Client: The target is the cystatin kininogen-type domain of human kininogen-1: CNDKDLFKAVDAALKKYNSQNQSNNQFVLYRITEATKTVGSDTFYSFKYEIKEGDCPVQSGKTWQDCEYKDAAKAATGECTATVGKRSSTKFSVATQTCQITPAE

The starting nanobody, numbered sequentially along its chain, is: QVQLQESGGGLVQPGGSLRLSCAASGFTSIFATMSWVRQAPGEGREWVSAIKDISDKTYYADSVKGRFTIARDNVKNTLYLLMDSLKSDDTAVYYCARRPHLEPYSMDFDIWGQGTQVTVSS

Predicted starting complex, target first:
């Protein structure tokens, strides 16, 4: 897998999730557990990933990359899958995204 | 099959400086966190520093803040630890290690180097 393109796909998925989620804080990538690339007339990236609640409010103007994780006892976590289409070297479009969130204890 | 190999350790006087290197071979992912961990004689392993590959953000244990600098050369696939103002308490075997996730403070490393000895002695 091309890590640069995978990163852009993951970035698109996280930015979309954070723009639509109901949490006060942005979620931050924790790890990628699976990733595949499908090449045809279009290129798609499908991946499983884990996210954790960060310390940046959703309206902070920061992107998830600039946020630190909240304390583990206070951070919500998520397990997600996404499929993202590559439209150009710089444009990636989220086709599907599903996350299951576990609230902080 | 990532392999990590440290180098640059040695004997240095208090107040001196050393640069440790950690060469990575095989595939490494930018979705990982690279770290330095040390183990003094007769003690457990102590986390020292970490860097997130995706953002180059750096993290340090309080005991080394202001004295140590972690850096990464993405072209050479090499991790560095610049150690200044060394103290006798810094004497340890220094390990380079990888976590397959982006949390910088955890000790759940999946790949370790062999270690390099740093001795600070007058």
């Amino acid at each position: 897998c091309n890590d640069k393109d995978l990163f852009k796909a993951v970035d698109a998925a996280l930015k979309k999730y954070n723009s639509q989620n109901q949490s006060n804080n942005q979620f931050v990538l924790y790890r990628i557990t699976e990733a595949t690339k499908t090449v045809g007339s279009d290129t798609f990236y499908s991946f499983k990933y884990e996210i954790k609640e960060g310390d940046c409010p959703v309206q902070s103007g920061k992107t998830w990359q600039d946020c630190e994780y909240k304390d583990a006892a206070k951070a919500a976590t998520g397990e997600c899958t996404a499929t993202v289409g590559k439209r150009s070297s710089t444009k990636f479009s989220v086709a599907t995204q599903t996350c299951q969130i576990t609230p902080a204890e | 099959q990532v392999q990590l190999q440290e180098s640059g350790g040695g004997l240095v006087q208090p107040g001196g400086s050393l640069r440790l290197s950690c060469a990575a071979s095989g595939f490494t992912s930018i979705f990982a966190t690279m770290s330095w961990v040390r183990q003094a004689p007769g003690e457990g392993r102590e986390w020292v520093s970490a860097i997130k590959d995706i953002s180059d953000k750096t993290y340090y244990a309080d005991s080394v803040k202001g004295r140590f600098t972690i850096a990464r050369d993405n072209v050479k696939n090499t991790l560095y630890l610049l150690m200044d103002s060394l103290k006798s308490d810094d004497t340890a075997v220094y390990y380079c290690a990888r976590r397959p996730h982006l949390e910088p403070y955890s000790m759940d490393f999946d790949i370790w180097g062999q270690g390099t000895q740093v001795t600070v002695s007058s």

Consultant: The structures here are computed rather than measured, so every effect on binding is a prediction.

Client: The first step is L102V, in CDR3. The binder's Leu102 rests against target Leu29 and Tyr30, and its backbone hydrogen-bonds to that of Tyr30. Does the change compromise binding relative to the starting design?

Consultant: Yes, it is predicted to compromise it severely. No reliable bound arrangement emerges, so there are no new contacts to describe. Valine is shorter and branches next to the backbone, so it may fail to reach the surface that leucine covers.

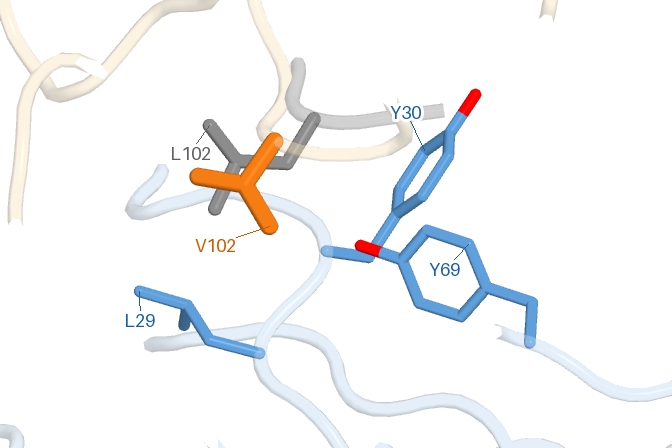
L102V beside target Leu29, Tyr30 and Tyr69, with the old side chain in gray, the new one in orange and target residues in blue. Here and below, any dashes link polar atoms that lie close in one sampled model; the text follows the consensus of the predictions, so the two can differ.

Client: In CDR2, Ile54 touches target Phe7 and Trp64. Might the I54F variant be expected to bind more poorly?

Consultant: No; predicted binding is similar. Phe54 keeps Phe7 and trades Trp64 for target Lys4. CDR1 gains contacts with target Asn2 and Lys4, while binder Leu102 stops packing against Tyr30. The gains and losses may cancel, and Ile54 stays.

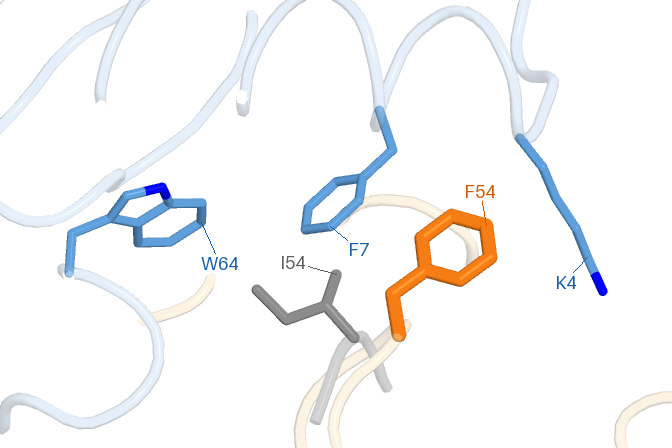
I54F with target Lys4, Phe7 and Trp64.

Client: Asp108, in CDR3, only grazes target Tyr30. Is this binder improved by D108M?

Consultant: It appears not; predicted binding worsens greatly, and the binder has no dependable placement. So faint a contact doesn't explain the loss. Perhaps the aspartate helps CDR3 hold its shape.

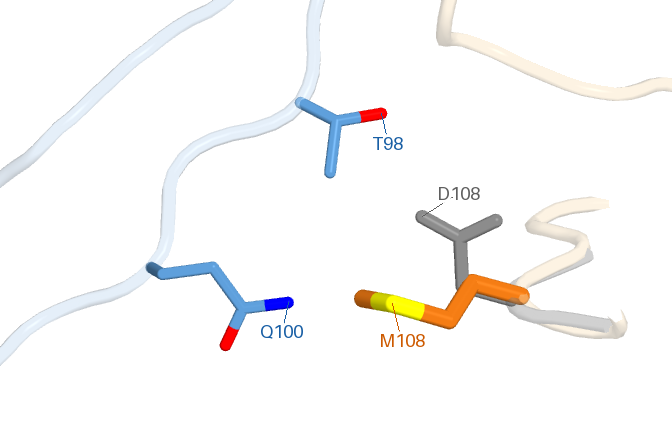
D108M near target Thr98 and Gln100, with the old binder laid onto the new pose.

Client: Ile30, in CDR1, lies against target Asp3 and Phe7. Does I30K compromise binding relative to the best design so far?

Consultant: No, it is predicted to match it. Lys30 leaves Phe7 but still touches Asp3, adding a hydrogen bond to it from its own backbone. Binder His101 loses its hydrogen bond to target Tyr30, and Leu102 its packing there. The new bond may offset these losses, but the change isn't kept.

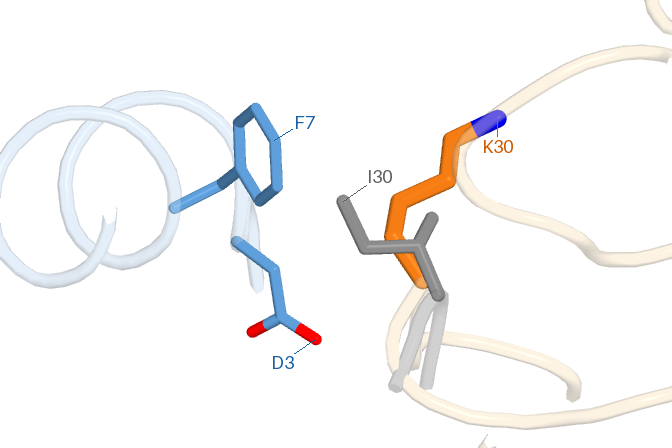
I30K with target Asp3 and Phe7.

Client: Lys57, in CDR2, forms a salt bridge with target Glu68, touches Asp66 and hydrogen-bonds to the Asp66 backbone. Might K57Y be expected to bind more poorly?

Consultant: Yes, much poorer binding is expected, with no convincing complex. A flexible, positive side chain probably suits this acidic patch, and a neutral tyrosine ring cannot replace the salt bridge.

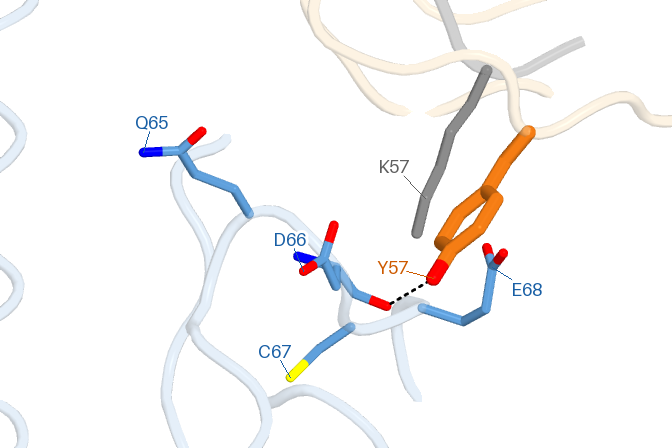
K57Y with target Gln65, Asp66, Cys67 and Glu68.

Client: Pro100, in CDR3, just brushes target Arg31. Is the binder improved by P100W?

Consultant: It appears not; modelled binding worsens. Tryptophan also makes only marginal contact with Arg31. Binder Ser29 and Lys57 gain hydrogen bonds to target Asp3 and the Gln65 backbone, respectively, while His101 loses its bond to Tyr30. The large ring may disturb the loop without adding useful packing.

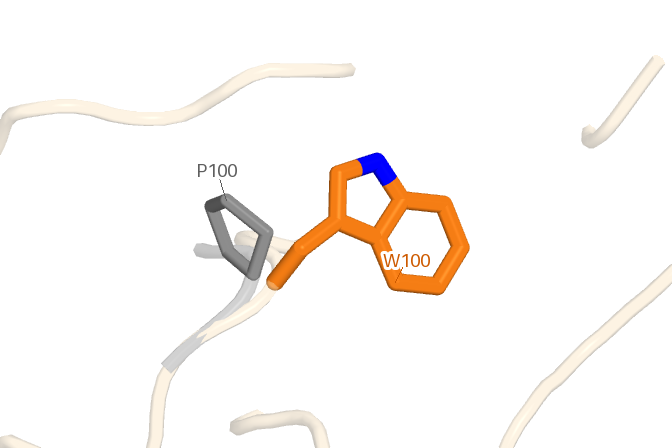
P100W, with no target residue near enough to be drawn.

Client: Back to binder Leu102, with its packing against target Leu29 and Tyr30 and its backbone bond. Does L102F compromise binding?

Consultant: Yes, it is predicted to weaken it, and the placement is too uncertain to give contacts. Valine and phenylalanine are both hydrophobic, which suggests that this site also depends on leucine's shape.

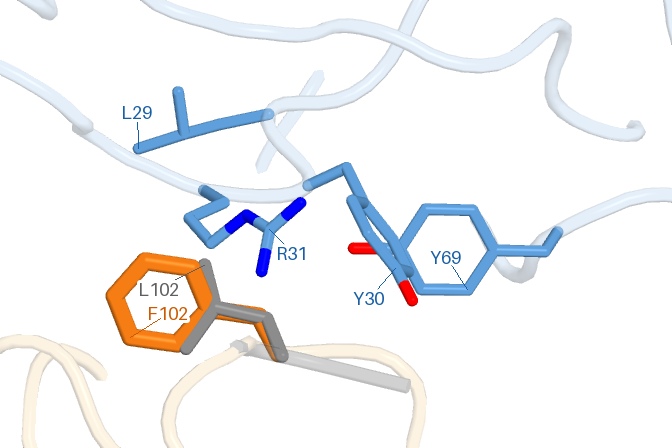
L102F with target Leu29, Tyr30, Arg31 and Tyr69.

Client: Glu103, in CDR3, sits against target Tyr30 and Tyr69 and makes a salt bridge with the target's Lys52. Might E103D be expected to bind more poorly?

Consultant: No; it is expected to bind better, and E103D joins the best design so far. Asp103 still touches both tyrosines, although the salt bridge is gone. The shorter side chain may fit against the rings more comfortably while keeping the negative charge.

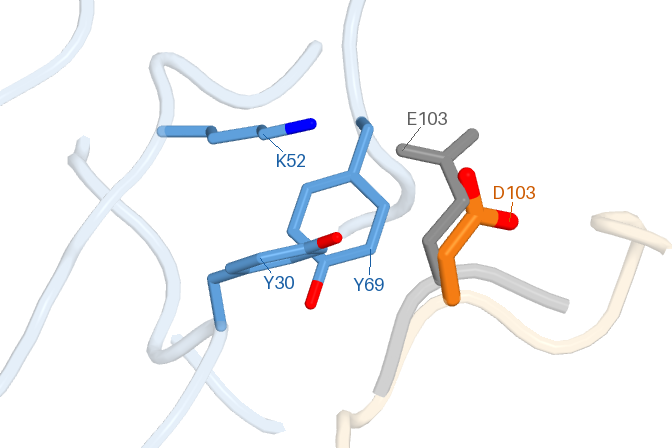
E103D with target Tyr30, Lys52 and Tyr69.

Client: In that design, binder Leu102 keeps the same contacts with target Leu29 and Tyr30. Is it improved by L102W?

Consultant: It appears not; predicted binding falls sharply, leaving no trustworthy bound structure. Tryptophan is probably too bulky. With one smaller and two larger replacements all faring worse, leucine looks closely fitted to this spot.

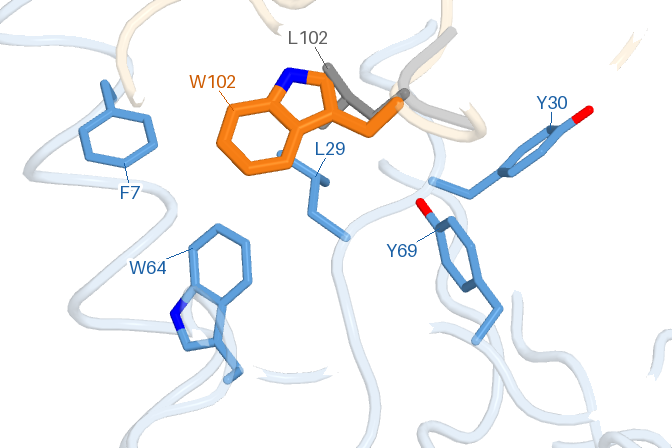
L102W with target Phe7, Leu29, Tyr30, Trp64 and Tyr69.

Client: Binder Pro100 still only skims target Arg31. Does P100Y compromise binding relative to the best design so far?

Consultant: No, the prediction is about level, so proline stays. Tyr100 hardly reaches Arg31 either. Binder Ile30 loses target Phe7, Ile54 loses Trp64, and Lys57 loses its bond to the Asp66 backbone. Neither aromatic replacement finds new packing here, and the contacts don't explain why tyrosine is tolerated.

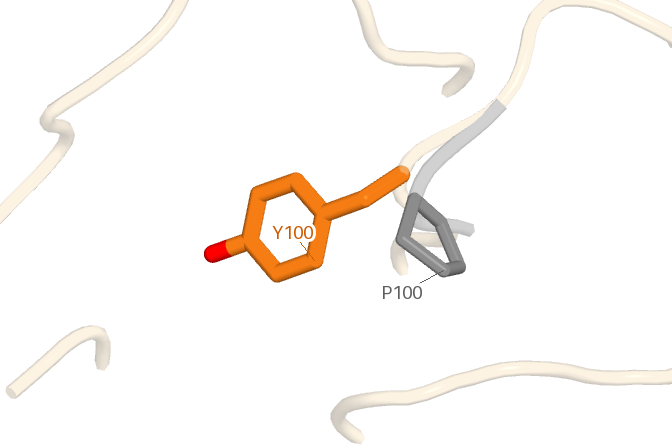
P100Y, with no target residue within drawing range.

Client: Binder Ile30 now hydrogen-bonds through its backbone to target Asp3, besides touching Asp3 and Phe7. With Asp103 in place, might I30K be expected to bind more poorly?

Consultant: Yes, far poorer binding is expected. Lys30 forms a salt bridge with Asp3 but gives up Phe7 and the backbone bond. Binder Phe31 loses target Phe7 and Leu29, and Ile54 loses Trp64, though Lys57 gains a bond to the Gln65 backbone. The new polar contacts seem poor compensation for that hydrophobic packing. The same change is neutral in the starting design, where Phe31 holds its contacts, so its effect apparently depends on the rest of the binder.

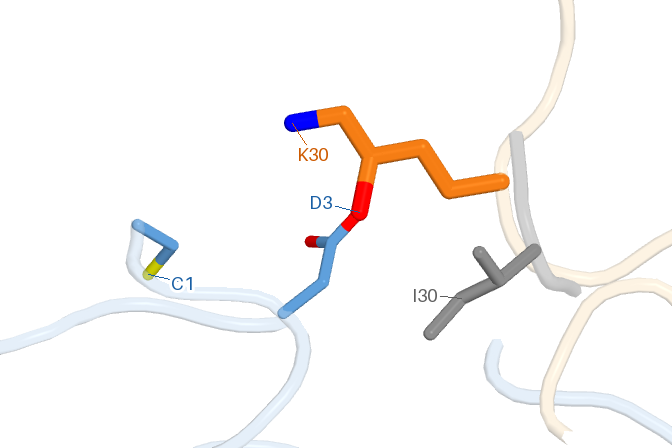
I30K near target Cys1 and Asp3, with the old binder laid onto the new pose.

Client: Is the binder improved by I30S, replacing the same isoleucine beside target Asp3 and Phe7?

Consultant: It appears not; computed binding worsens. Ser30 contacts target Asn2 instead, and binder Phe27 and Ser29 form backbone bonds with target Cys1. The binder's own Lys52 gains a salt bridge with Glu68, while Leu102 loses its packing against Tyr30. Contacts at the target's chain end may be worth less than those surrendered.

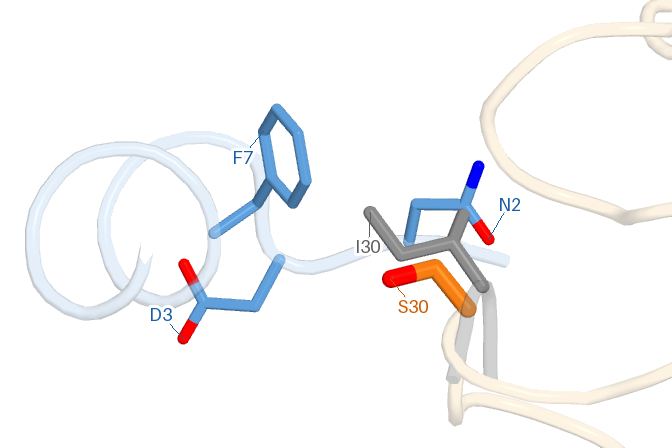
I30S with target Asn2, Asp3 and Phe7.

Client: Binder Asp103 rests against target Tyr30 and Tyr69. Does D103I compromise binding?

Consultant: Yes, a large loss is predicted, with no well-defined complex. Although tyrosines can pack against hydrophobic groups, this position seems to prefer an acid, perhaps because target Lys52 is nearby. Isoleucine's branched shape may also fit badly.

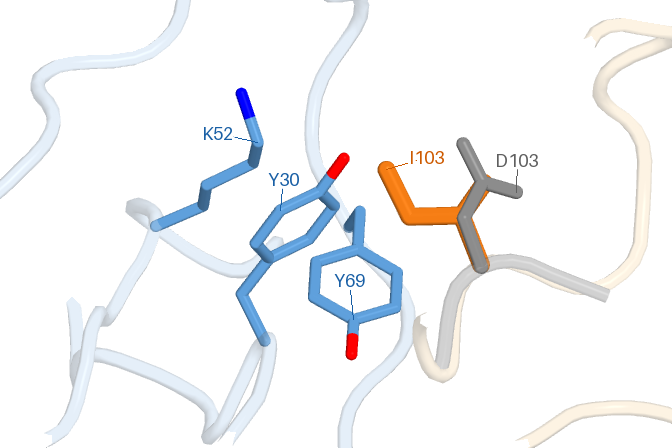
D103I with target Tyr30, Lys52 and Tyr69.

Client: Ser55, in CDR2, makes only glancing contact with target Gln65. Might S55N be expected to bind more poorly?

Consultant: No; it is predicted to bind better, and S55N is carried forward. Asn55 hydrogen-bonds to the Gln65 backbone, while binder Lys57 loses its bond to the Asp66 backbone. The longer amide side chain probably bridges a gap that serine cannot.

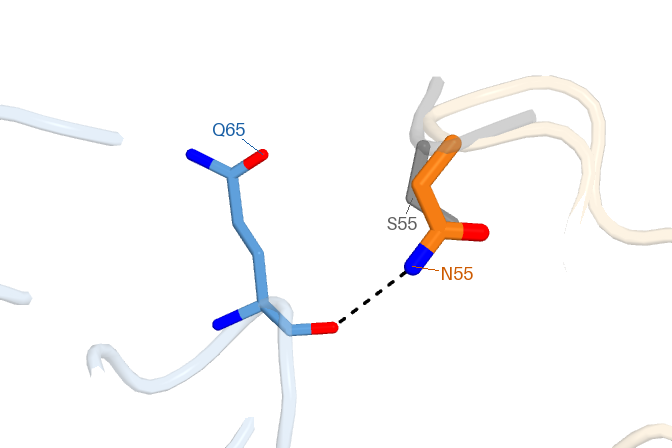
S55N with target Gln65.

Client: Asp53, also in CDR2, has no lasting contact with the target. Is this binder improved by D53L?

Consultant: It appears so; predicted binding improves, and the change is kept alongside E103D and S55N. Leu53 makes no consistent contact either, so the contacts don't explain the gain. Leucine might settle the loop, or removing a negative charge might help CDR2 approach an acidic patch.

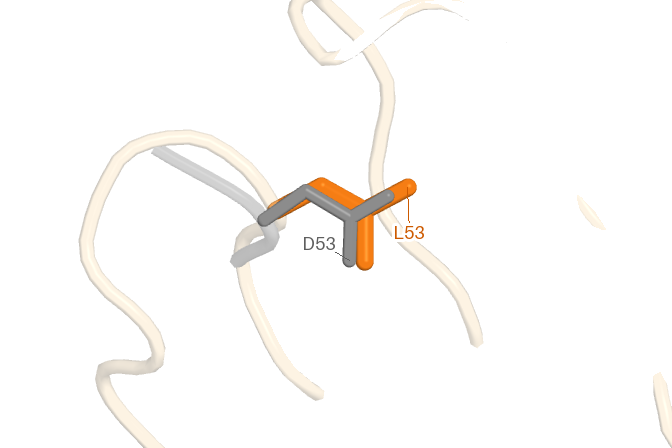
D53L, with no target residue close enough to appear.

Client: His101, in CDR3, lies against target Tyr30 and Arg31 and hydrogen-bonds to Tyr30. Does H101F compromise binding relative to the best design so far?

Consultant: No, it is predicted to match it, and histidine stays. Phe101 packs against both residues without the hydrogen bond. Binder Pro104 gains contact with target Tyr69, while Asn55 loses its bond to Gln65. A suitably sized ring may matter more here than hydrogen bonding.

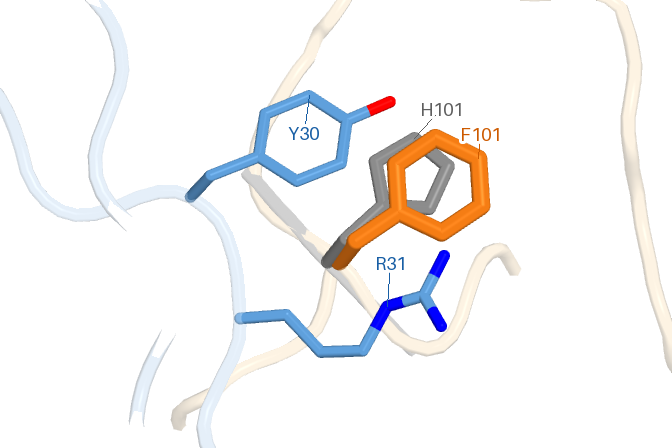
H101F with target Tyr30 and Arg31.

Client: H101N replaces that same histidine against target Tyr30 and Arg31. Might this variant be expected to bind more poorly?

Consultant: Yes, poorer binding is expected. Asn101 keeps the packing and hydrogen bond with Tyr30 but loses Arg31. Binder Asn55 again loses its bond, but that also happens with phenylalanine, so the missing ring contact with Arg31 is the likelier cause.

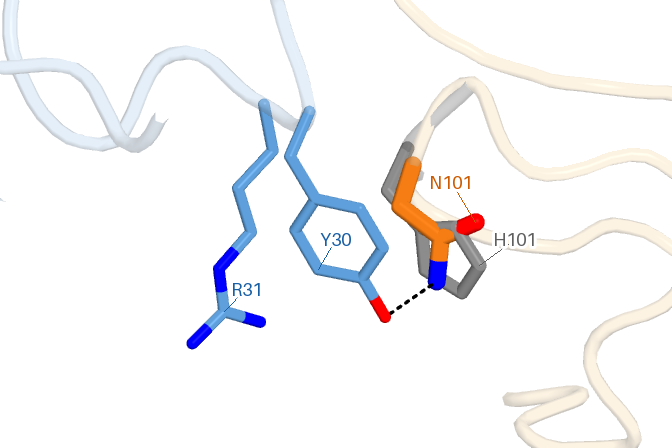
H101N with target Tyr30 and Arg31.

Client: Is the binder improved by H101Y, putting tyrosine where histidine meets target Tyr30 and Arg31?

Consultant: It appears not; predicted binding worsens greatly. Tyr101 touches both residues and hydrogen-bonds to Arg31, and binder Arg99 gains a bond to Tyr30. However, binder Ile30 loses target Phe7, Ile54 loses Trp64, and Asn55 loses its bond to Gln65. Since phenylalanine is tolerated, accommodating the extra hydroxyl may shift the binder and loosen the other loops.

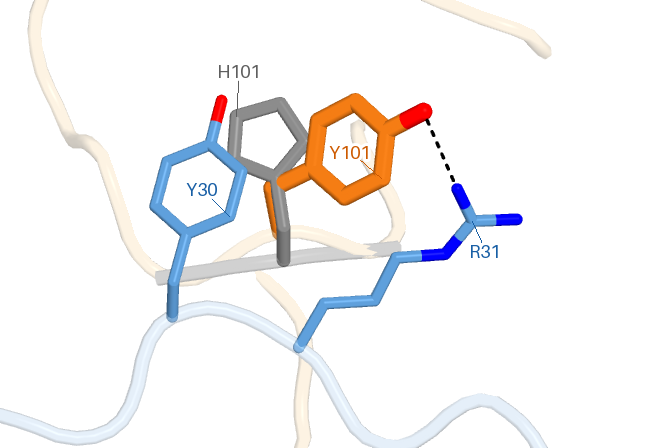
H101Y with target Tyr30 and Arg31.

Client: Which design is best overall?

Consultant: The one carrying D53L, S55N and E103D. It is predicted to bind far better than the start, with moderate confidence in the modelled interface. Its sequence is: QVQLQESGGGLVQPGGSLRLSCAASGFTSIFATMSWVRQAPGEGREWVSAIKLINDKTYYADSVKGRFTIARDNVKNTLYLLMDSLKSDDTAVYYCARRPHLDPYSMDFDIWGQGTQVTVSS

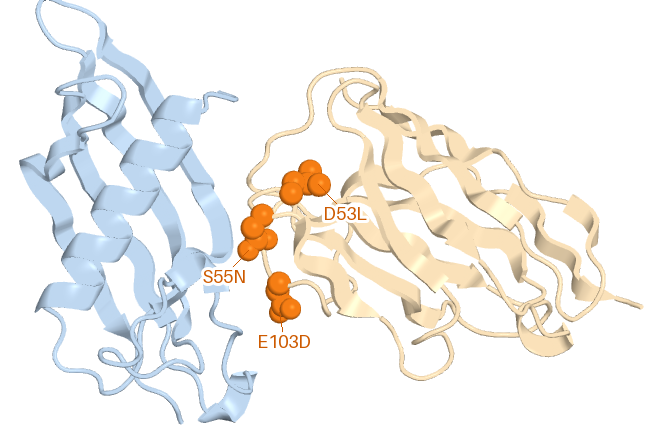
The whole final complex, with the target in pale blue, the binder in pale orange and the side chains changed by D53L, S55N and E103D as orange spheres.

Client: What does this target want from a binder?

Consultant: The predictions favor a closely fitted hydrophobic patch with polar contacts beside it. Binder Phe31 covers target Leu6, Phe7, Leu29 and Ile32, while Ile30 meets Phe7 and Ile54 meets Phe7 and Trp64. Along the target strand bearing Tyr30, they favor histidine or phenylalanine at binder position 101, leucine at 102 with its backbone hydrogen bond, and a short acid at 103. In CDR2, they favor leucine over aspartate at 53, asparagine at 55 to reach the Gln65 backbone, and lysine at 57, which joins Tyr59 in engaging target Glu68.

They argue against valine or aromatics at 102, tyrosine or asparagine at 101, isoleucine at 103, tyrosine at 57, and lysine or serine at 30 once Asp103 is present. Positions with little target contact need care too, as P100W and D108M show. Above all, they discourage adding a hydrogen bond or salt bridge at the expense of packing across the hydrophobic patch.